Tuning a helical minibinder against a nematode VHS domain

How can a small helical protein hold on to a greasy surface with charges along its edge? The site on this target, a VHS domain protein from Rhabditida, combines leucines and aromatic rings with acidic and basic side chains. A binder has to cover the hydrocarbon without stranding polar groups away from water. The effects described here are unverified predictions, with structures and outcomes alike computed rather than measured.

Target sequence: MGLFGDSASPFDEYIEKVTAEHLTAENWAMILDVCDRVNSDPRAPKNALLSIRKRLNHRDPHVVLLALSVLDSCWSNCGPAFRKEVSSASFISELQSKAVHVSRFAVFFQSFYLSCG

Starting binder sequence: MFEEMFEEVEEILELDDDDDDETALGIAIKEVKKRIKRAAKRLRDLIEELEEVPDDDEEKKEELKEQIKETFAYLVLQVLILLIFIKIKRNQ

Structure prediction before any mutation:
Amino acid sequence: MGLFGDSASPFDEYIEKVTAEHLTAENWAMILDVCDRVNSDPRAPKNALLSIRKRLNHRDPHVVLLALSVLDSCWSNCGPAFRKEVSSASFISELQSKAVHVSRFAVFFQSFYLSCG
Amino acid sequence: MFEEMFEEVEEILELDDDDDDETALGIAIKEVKKRIKRAAKRLRDLIEELEEVPDDDEEKKEELKEQIKETFAYLVLQVLILLIFIKIKRNQ
Repeated sequence: MGLFGDSASPFDEYIEKVTAEHLTAENWAMILDVCDRVNSDPRAPKNALLSIRKRLNHRDPHVVLLALSVLDSCWSNCGPAFRKEVSSASFISELQSKAVHVSRFAVFFQSFYLSCG
Repeated sequence: MFEEMFEEVEEILELDDDDDDETALGIAIKEVKKRIKRAAKRLRDLIEELEEVPDDDEEKKEELKEQIKETFAYLVLQVLILLIFIKIKRNQ
């Protein structure tokens, strides 16, 4: 019985390659290829985010940074459908949990996403 | 009013105030700080706009709420990127 993220996502292979521990810098060609794949299928934004979440949980901050770079690139290149998935309560709650200096952001989240908006 | 969050943004922007424009990491930190400043300003402006929408204009209220969620998500993303950049810089 694995975590929910243990279920295979179609994007797991692609995301693991662009966030590999051995990379010393972003491979922009591979990152842009991920963006193109996200744009090719209406189910892809959710599936890509599932794979990115797994890499954001990595203990190596360089892997986490590579995963954030992929997320940032998709935010810029994949349109409102992708941005809406990133903005979901479930994903933003998880993203906030990774930043120790944002305790007031959690108050905003509770007030706006869960209570007011 | 969410002024405490905006105060926290200002505190975050003061982290690692080295003016390093010679390394790729230093340039990236400056760029992300600019993104954070712009996103925070936009978020504040959207919240103020939402407060002024008439109670019976539900379409406009929902439109602004979606923009606020999107802008907040972007702000969180950029703040996390900044914190990771700073962590990496301190380990070098």

The binder's third helix makes most of the initial contact, laying Leu77, Leu80 and Ile81 against the target's Leu68, Leu71 and Leu95, while its first helix meets target Phe105 and Phe108. Each mutant is built on and compared with the template, the best design so far. All swaps are in the binder.

With L80M and I81N, predicted affinity decreases sharply. In the template, both binder residues touch target Leu68, and Leu80 also reaches Leu95, Lys98 and Ala99. The mutant has no reliable pose. An amide on this greasy surface is a plausible liability, though the methionine may share the blame.

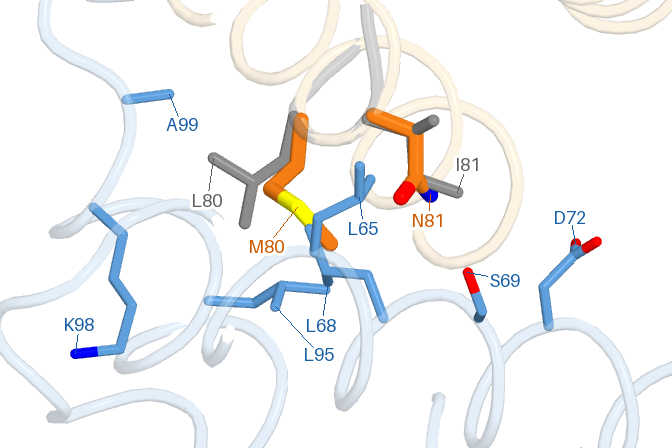
L80M and I81N laid onto the template's pose near target Leu68, Asp72 and Leu95, with old side chains gray, new ones orange and target residues blue. Throughout, dashed lines are the polar contacts of just the one model drawn; the discussion ignores those that don't recur across predictions.

Y74F with I81W is predicted to impair binding severely. Binder Tyr74 lies against target Trp75, and Ile81 against target Leu68 and Asp72, but the mutant cannot be placed with confidence. The large indole may not fit, although the loss of the tyrosine hydroxyl could also contribute.

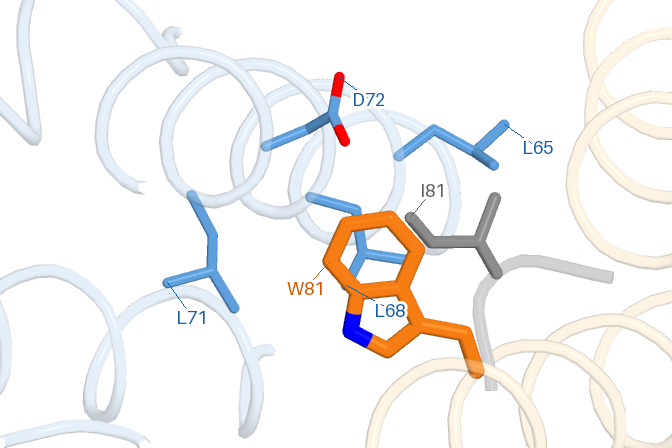
I81W beside target Leu65, Leu68, Leu71 and Asp72.

The pairing of E8V and L83Y is computed to be highly unfavorable, again without a dependable pose. Binder Glu8 accepts hydrogen bonds from the target backbone at Ser103, Arg104 and Phe105, which a valine side chain cannot do. Tyrosine also adds bulk where binder Leu83 meets target Ala99 and His101, so either swap could be responsible.

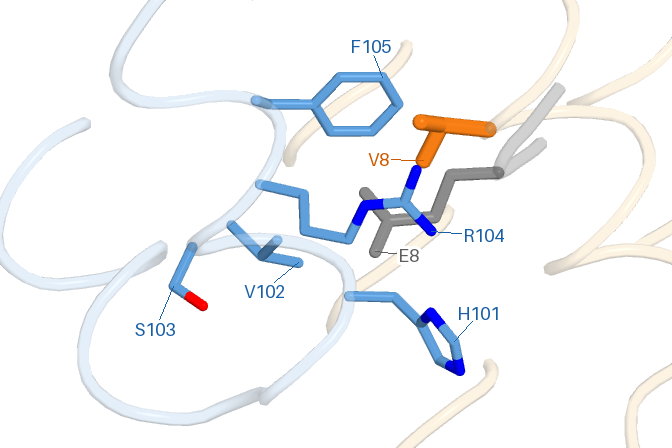
E8V beside the target stretch from His101 to Phe105.

Predicted binding is reduced by E70Q. Binder Glu70 rests on target Trp75 and forms a salt bridge with Arg83, whereas glutamine only grazes Trp75, Lys84 and Ser87. Since the two side chains are similar in shape, the negative charge probably matters near these basic residues.

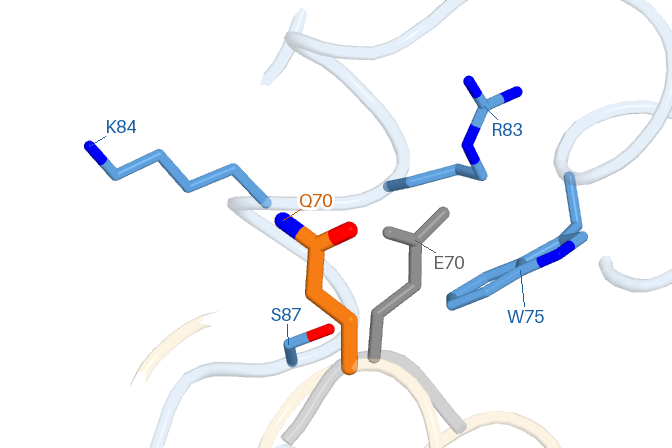
E70Q with target Trp75, Arg83, Lys84 and Ser87.

L43I together with L80V is predicted to be deleterious. Binder position 43 goes from brushing target Phe108 to making no steady contact. Val80 keeps target Leu68 but loses Leu95, Lys98 and Ala99, suggesting that it is too short, though the pair does not isolate that effect.

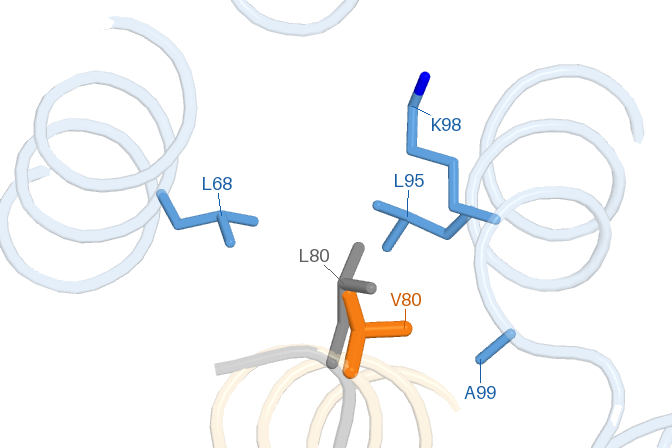
L80V with target Leu68, Leu95, Lys98 and Ala99.

For L80E alone, predicted affinity decreases. The pose shifts, and binder Glu80 touches target Val102 instead of the patch that leucine covers. Burying a carboxylate among leucines is costly, which may be why it ends up elsewhere.

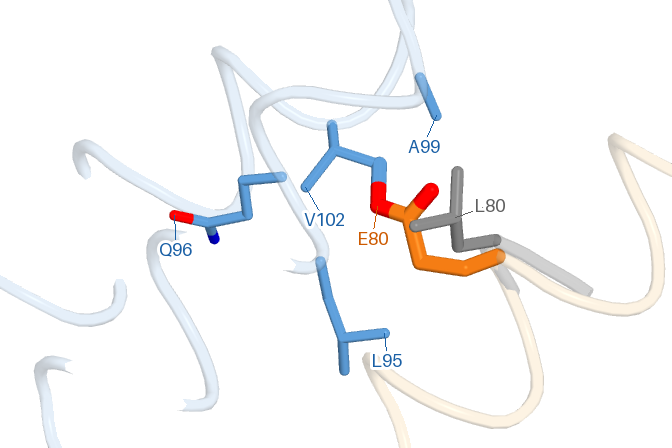
L80E near target Leu95, Gln96, Ala99 and Val102, with the old binder laid onto the new pose.

Combining L77Y with L80V greatly reduces predicted binding, and no trustworthy pose emerges. Binder Leu77 normally sits against target Leu71 and Asp72. A rigid ring there, beside a shortened residue 80, may spoil the fit of the helix.

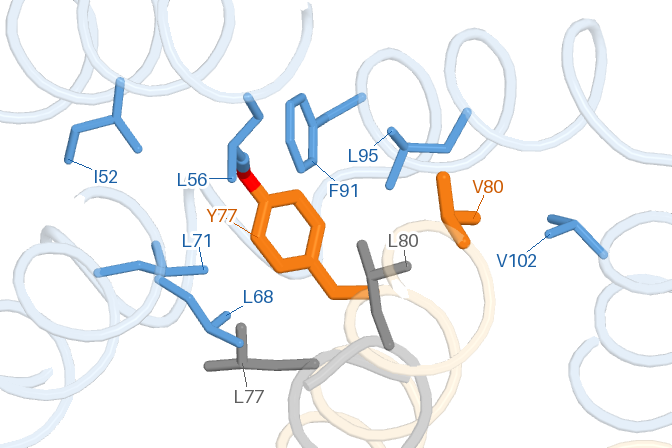
L77Y and L80V among target residues including Leu68, Leu71, Phe91 and Leu95.

L77R with Q78K is computed to be strongly unfavorable. The template has binder Leu77 on target Leu71 and binder Gln78 hydrogen-bonded to target Asp72, while the mutant's placement is uncertain. Positive charges might seem to suit the aspartate, but any attraction apparently fails to repay the loss of a greasy contact and a neutral hydrogen bond.

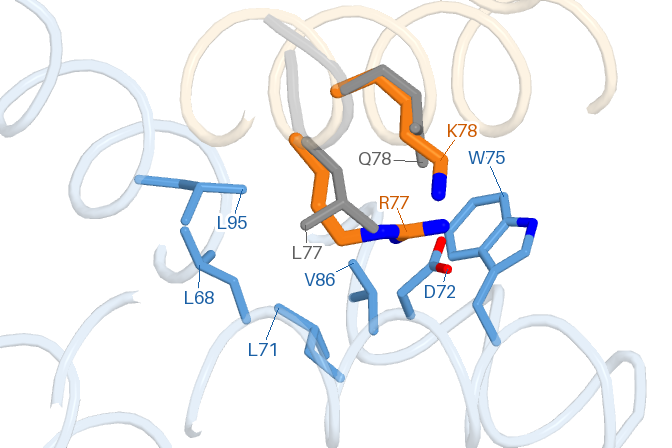
L77R and Q78K laid onto the template's pose near target Leu71, Asp72 and Trp75.

G26N is predicted to improve binding and becomes the template. Neither residue at this position in the binder's second helix touches the target steadily, although binder Ile88 gains contact with target Pro61. Replacing a flexible glycine may steady the helix, but the contacts offer no clear explanation.

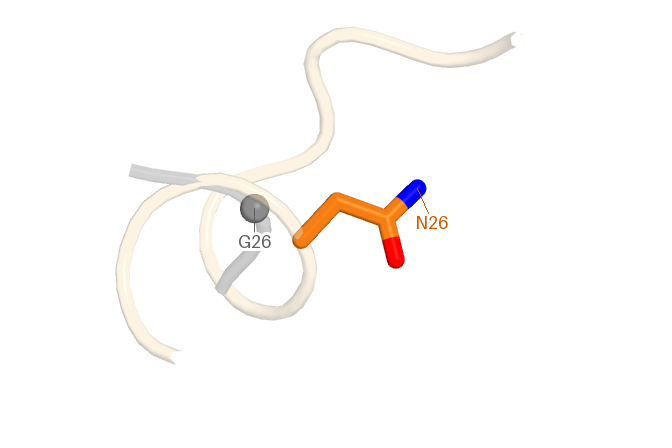
G26N, with no target residue close enough to be drawn.

With E70D, predicted binding is essentially unchanged, and the template keeps Glu70. The shorter aspartate loses the salt bridge to target Arg83 and only skims Trp75 as the pose shifts. Set beside E70Q, this suggests that negative charge in the area counts for more than that particular bridge.

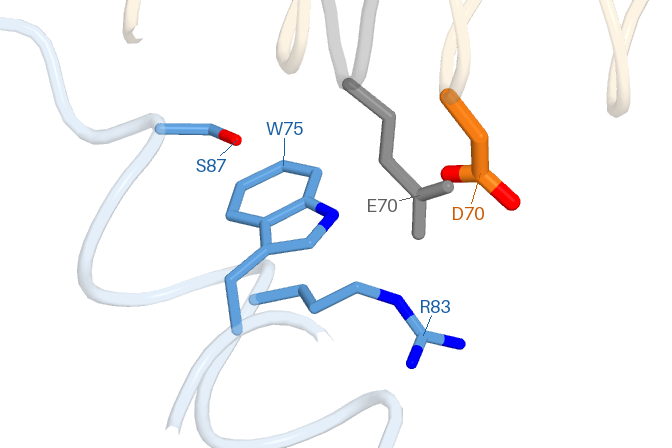
E70D with target Trp75, Arg83 and Ser87.

Predicted affinity increases with A24E and F85V, and both are carried forward. Binder Ala24 has no steady contact, but Glu24 hydrogen-bonds to target His62 and leans on Leu65. Binder Val85 still touches that leucine, as the phenylalanine did. The new polar contact and the smaller side chain may both help. The pose also shifts, so several binder residues now have different partners.

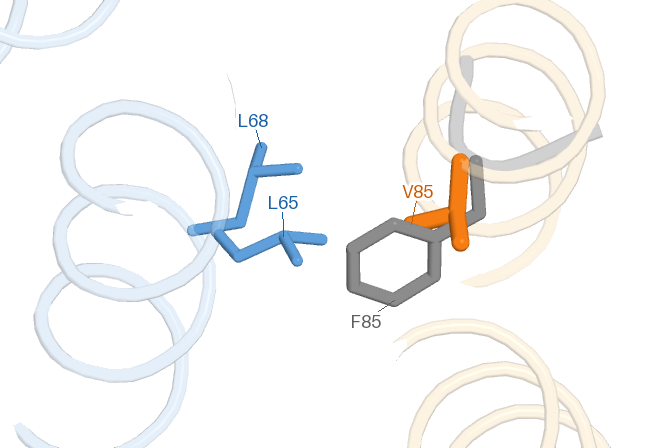
F85V near target Leu65 and Leu68, with the old binder laid onto the new pose.

F72M with I84N is predicted to impair binding. Binder Phe72 now meets target Phe108, Phe109 and Phe112, and methionine loses Phe112. Binder Ile84 covers target Leu68, Leu95, Lys98 and Ala99, of which asparagine keeps only Leu68. The pose moves and the bond to target His62 disappears. Both swaps plausibly weaken hydrophobic packing.

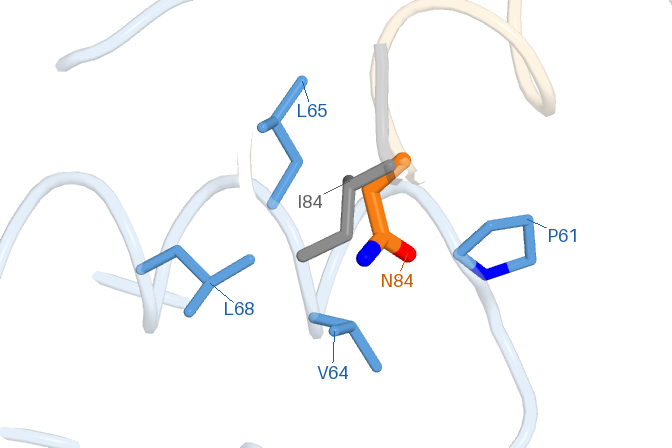
I84N near target Pro61, Val64, Leu65 and Leu68, with the old binder laid onto the new pose.

The charge reversals E8K and K87E are together predicted to be neutral and are not kept. Binder residue 8 trades a salt bridge with target Arg104 for contact with Phe108 and Phe109, while binder residue 87 moves from target Ala99 and Val100 to His101 and Val102. These long, flexible side chains seem able to find alternative partners, though opposing effects could also cancel.

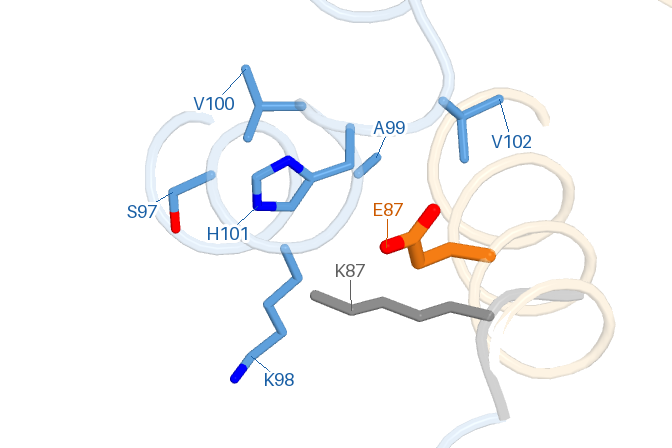
K87E beside the target stretch from Ser97 to Val102.

V85F with K87Y brings a steep decrease in predicted affinity. The restored binder Phe85 still touches target Leu65, but Tyr87 meets target Pro61 instead of Ala99 and Val100. Two added rings may crowd this end of the helix, and neither can be singled out.

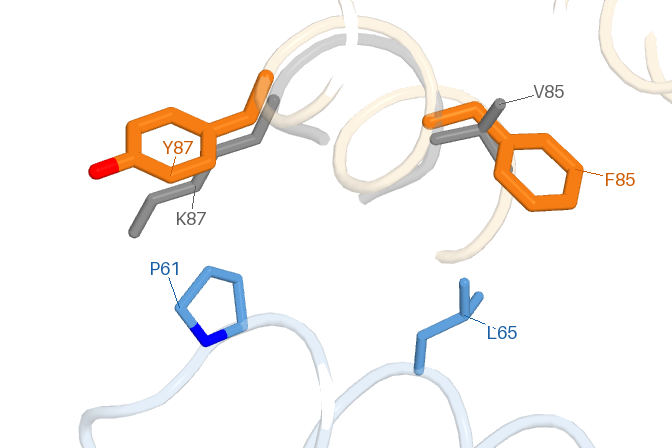
K87Y and V85F near target Pro61 and Leu65, with the old binder laid onto the new pose.

V76T leaves predicted binding about the same, so the template stands. Like the binder's valine, threonine touches target Phe105 and Phe109. Its matching branched shape probably lets the position tolerate a hydroxyl.

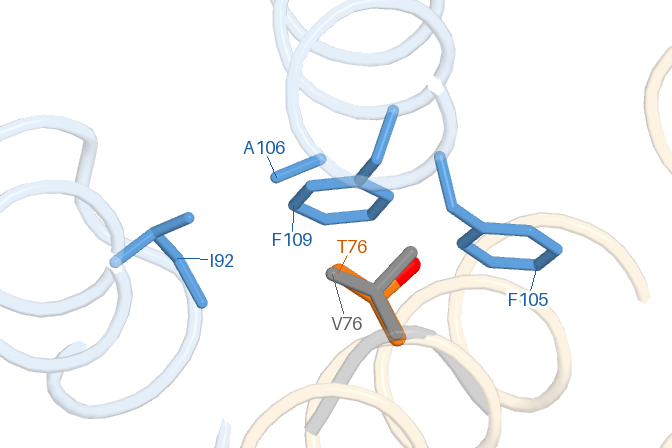
V76T with target Ile92, Phe105, Ala106 and Phe109.

E24N plus Y74F is computed to be unfavorable. Binder Asn24 loses hold of target His62 and Leu65. Binder Phe74 stays on target Trp75 but lacks the hydroxyl that Tyr74 now offers to Asp72. Each swap removes a hydrogen bond, and either loss could explain the result.

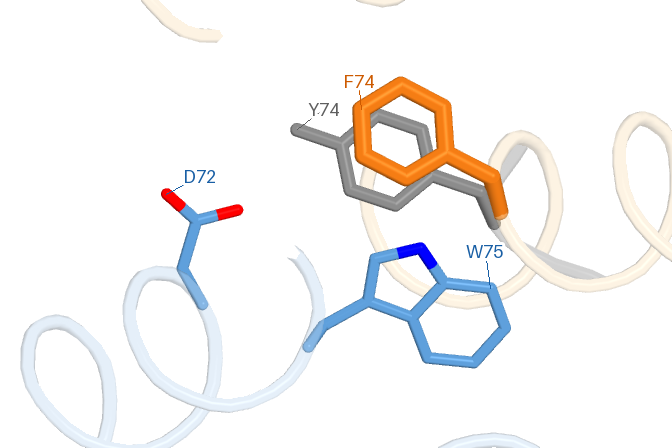
Y74F with target Asp72 and Trp75.

L25I and A73K are jointly predicted to be beneficial and enter the template. Binder residue 25 keeps its contact with target Leu65. Binder residue 73 retains target Trp75 and exchanges Phe109 for Ser87, while binder Glu8 gains hydrogen bonds to the target backbone at Val107 and Phe108. Lysine's long hydrocarbon stem may suit the indole while its charge stays in water, but the credit belongs to the pair.

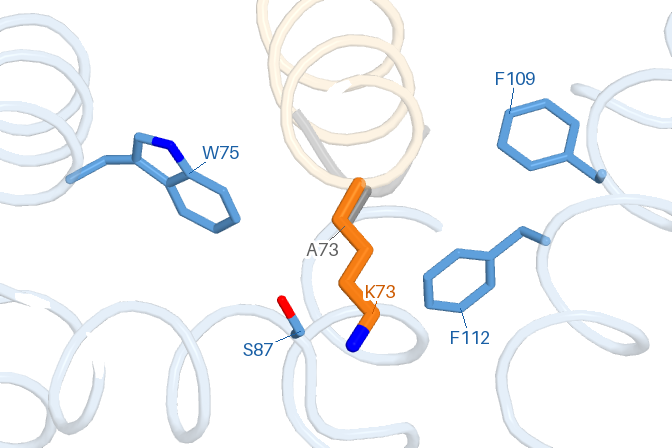
A73K with target Trp75, Ser87, Phe109 and Phe112.

This mutant is the best design overall. It carries A24E, L25I, G26N, A73K and F85V, has a confidently modelled interface, and is predicted to bind far better than the starting binder.

Final binder sequence: MFEEMFEEVEEILELDDDDDDETEINIAIKEVKKRIKRAAKRLRDLIEELEEVPDDDEEKKEELKEQIKETFKYLVLQVLILLIVIKIKRNQ

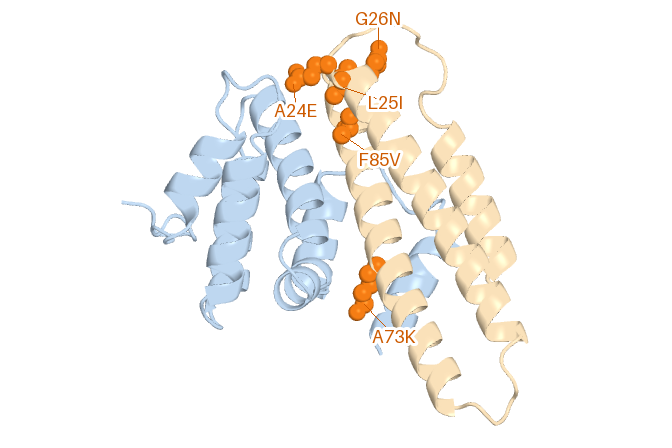
The whole final complex, with the target pale blue, the binder pale orange and side chains that differ from the start as orange spheres.

For this target, the predictions favor a helix with medium-sized aliphatic side chains at binder positions 77, 80, 81 and 84, covering target Leu68, Leu71 and Leu95. They favor keeping binder Phe72 against target Phe108 and Phe112, with valine or threonine at position 76. Around this core, the favored design presents Tyr74, Gln78 and Arg35 to target Asp72, an acid at position 70 near target Arg83, Glu24 to target His62, and Glu8 to the target backbone, although position 8 appears adaptable. Lys73 beside target Trp75 and a compact Val85 beside target Leu65 also appear suitable, as does replacing the binder's helical Gly26.

The predictions argue against charges, amides, shorter side chains or large rings in the aliphatic core, and against aromatics at both 85 and 87. Most of these preferences come from paired swaps, so they describe the chemistry of each region more securely than the worth of any one residue.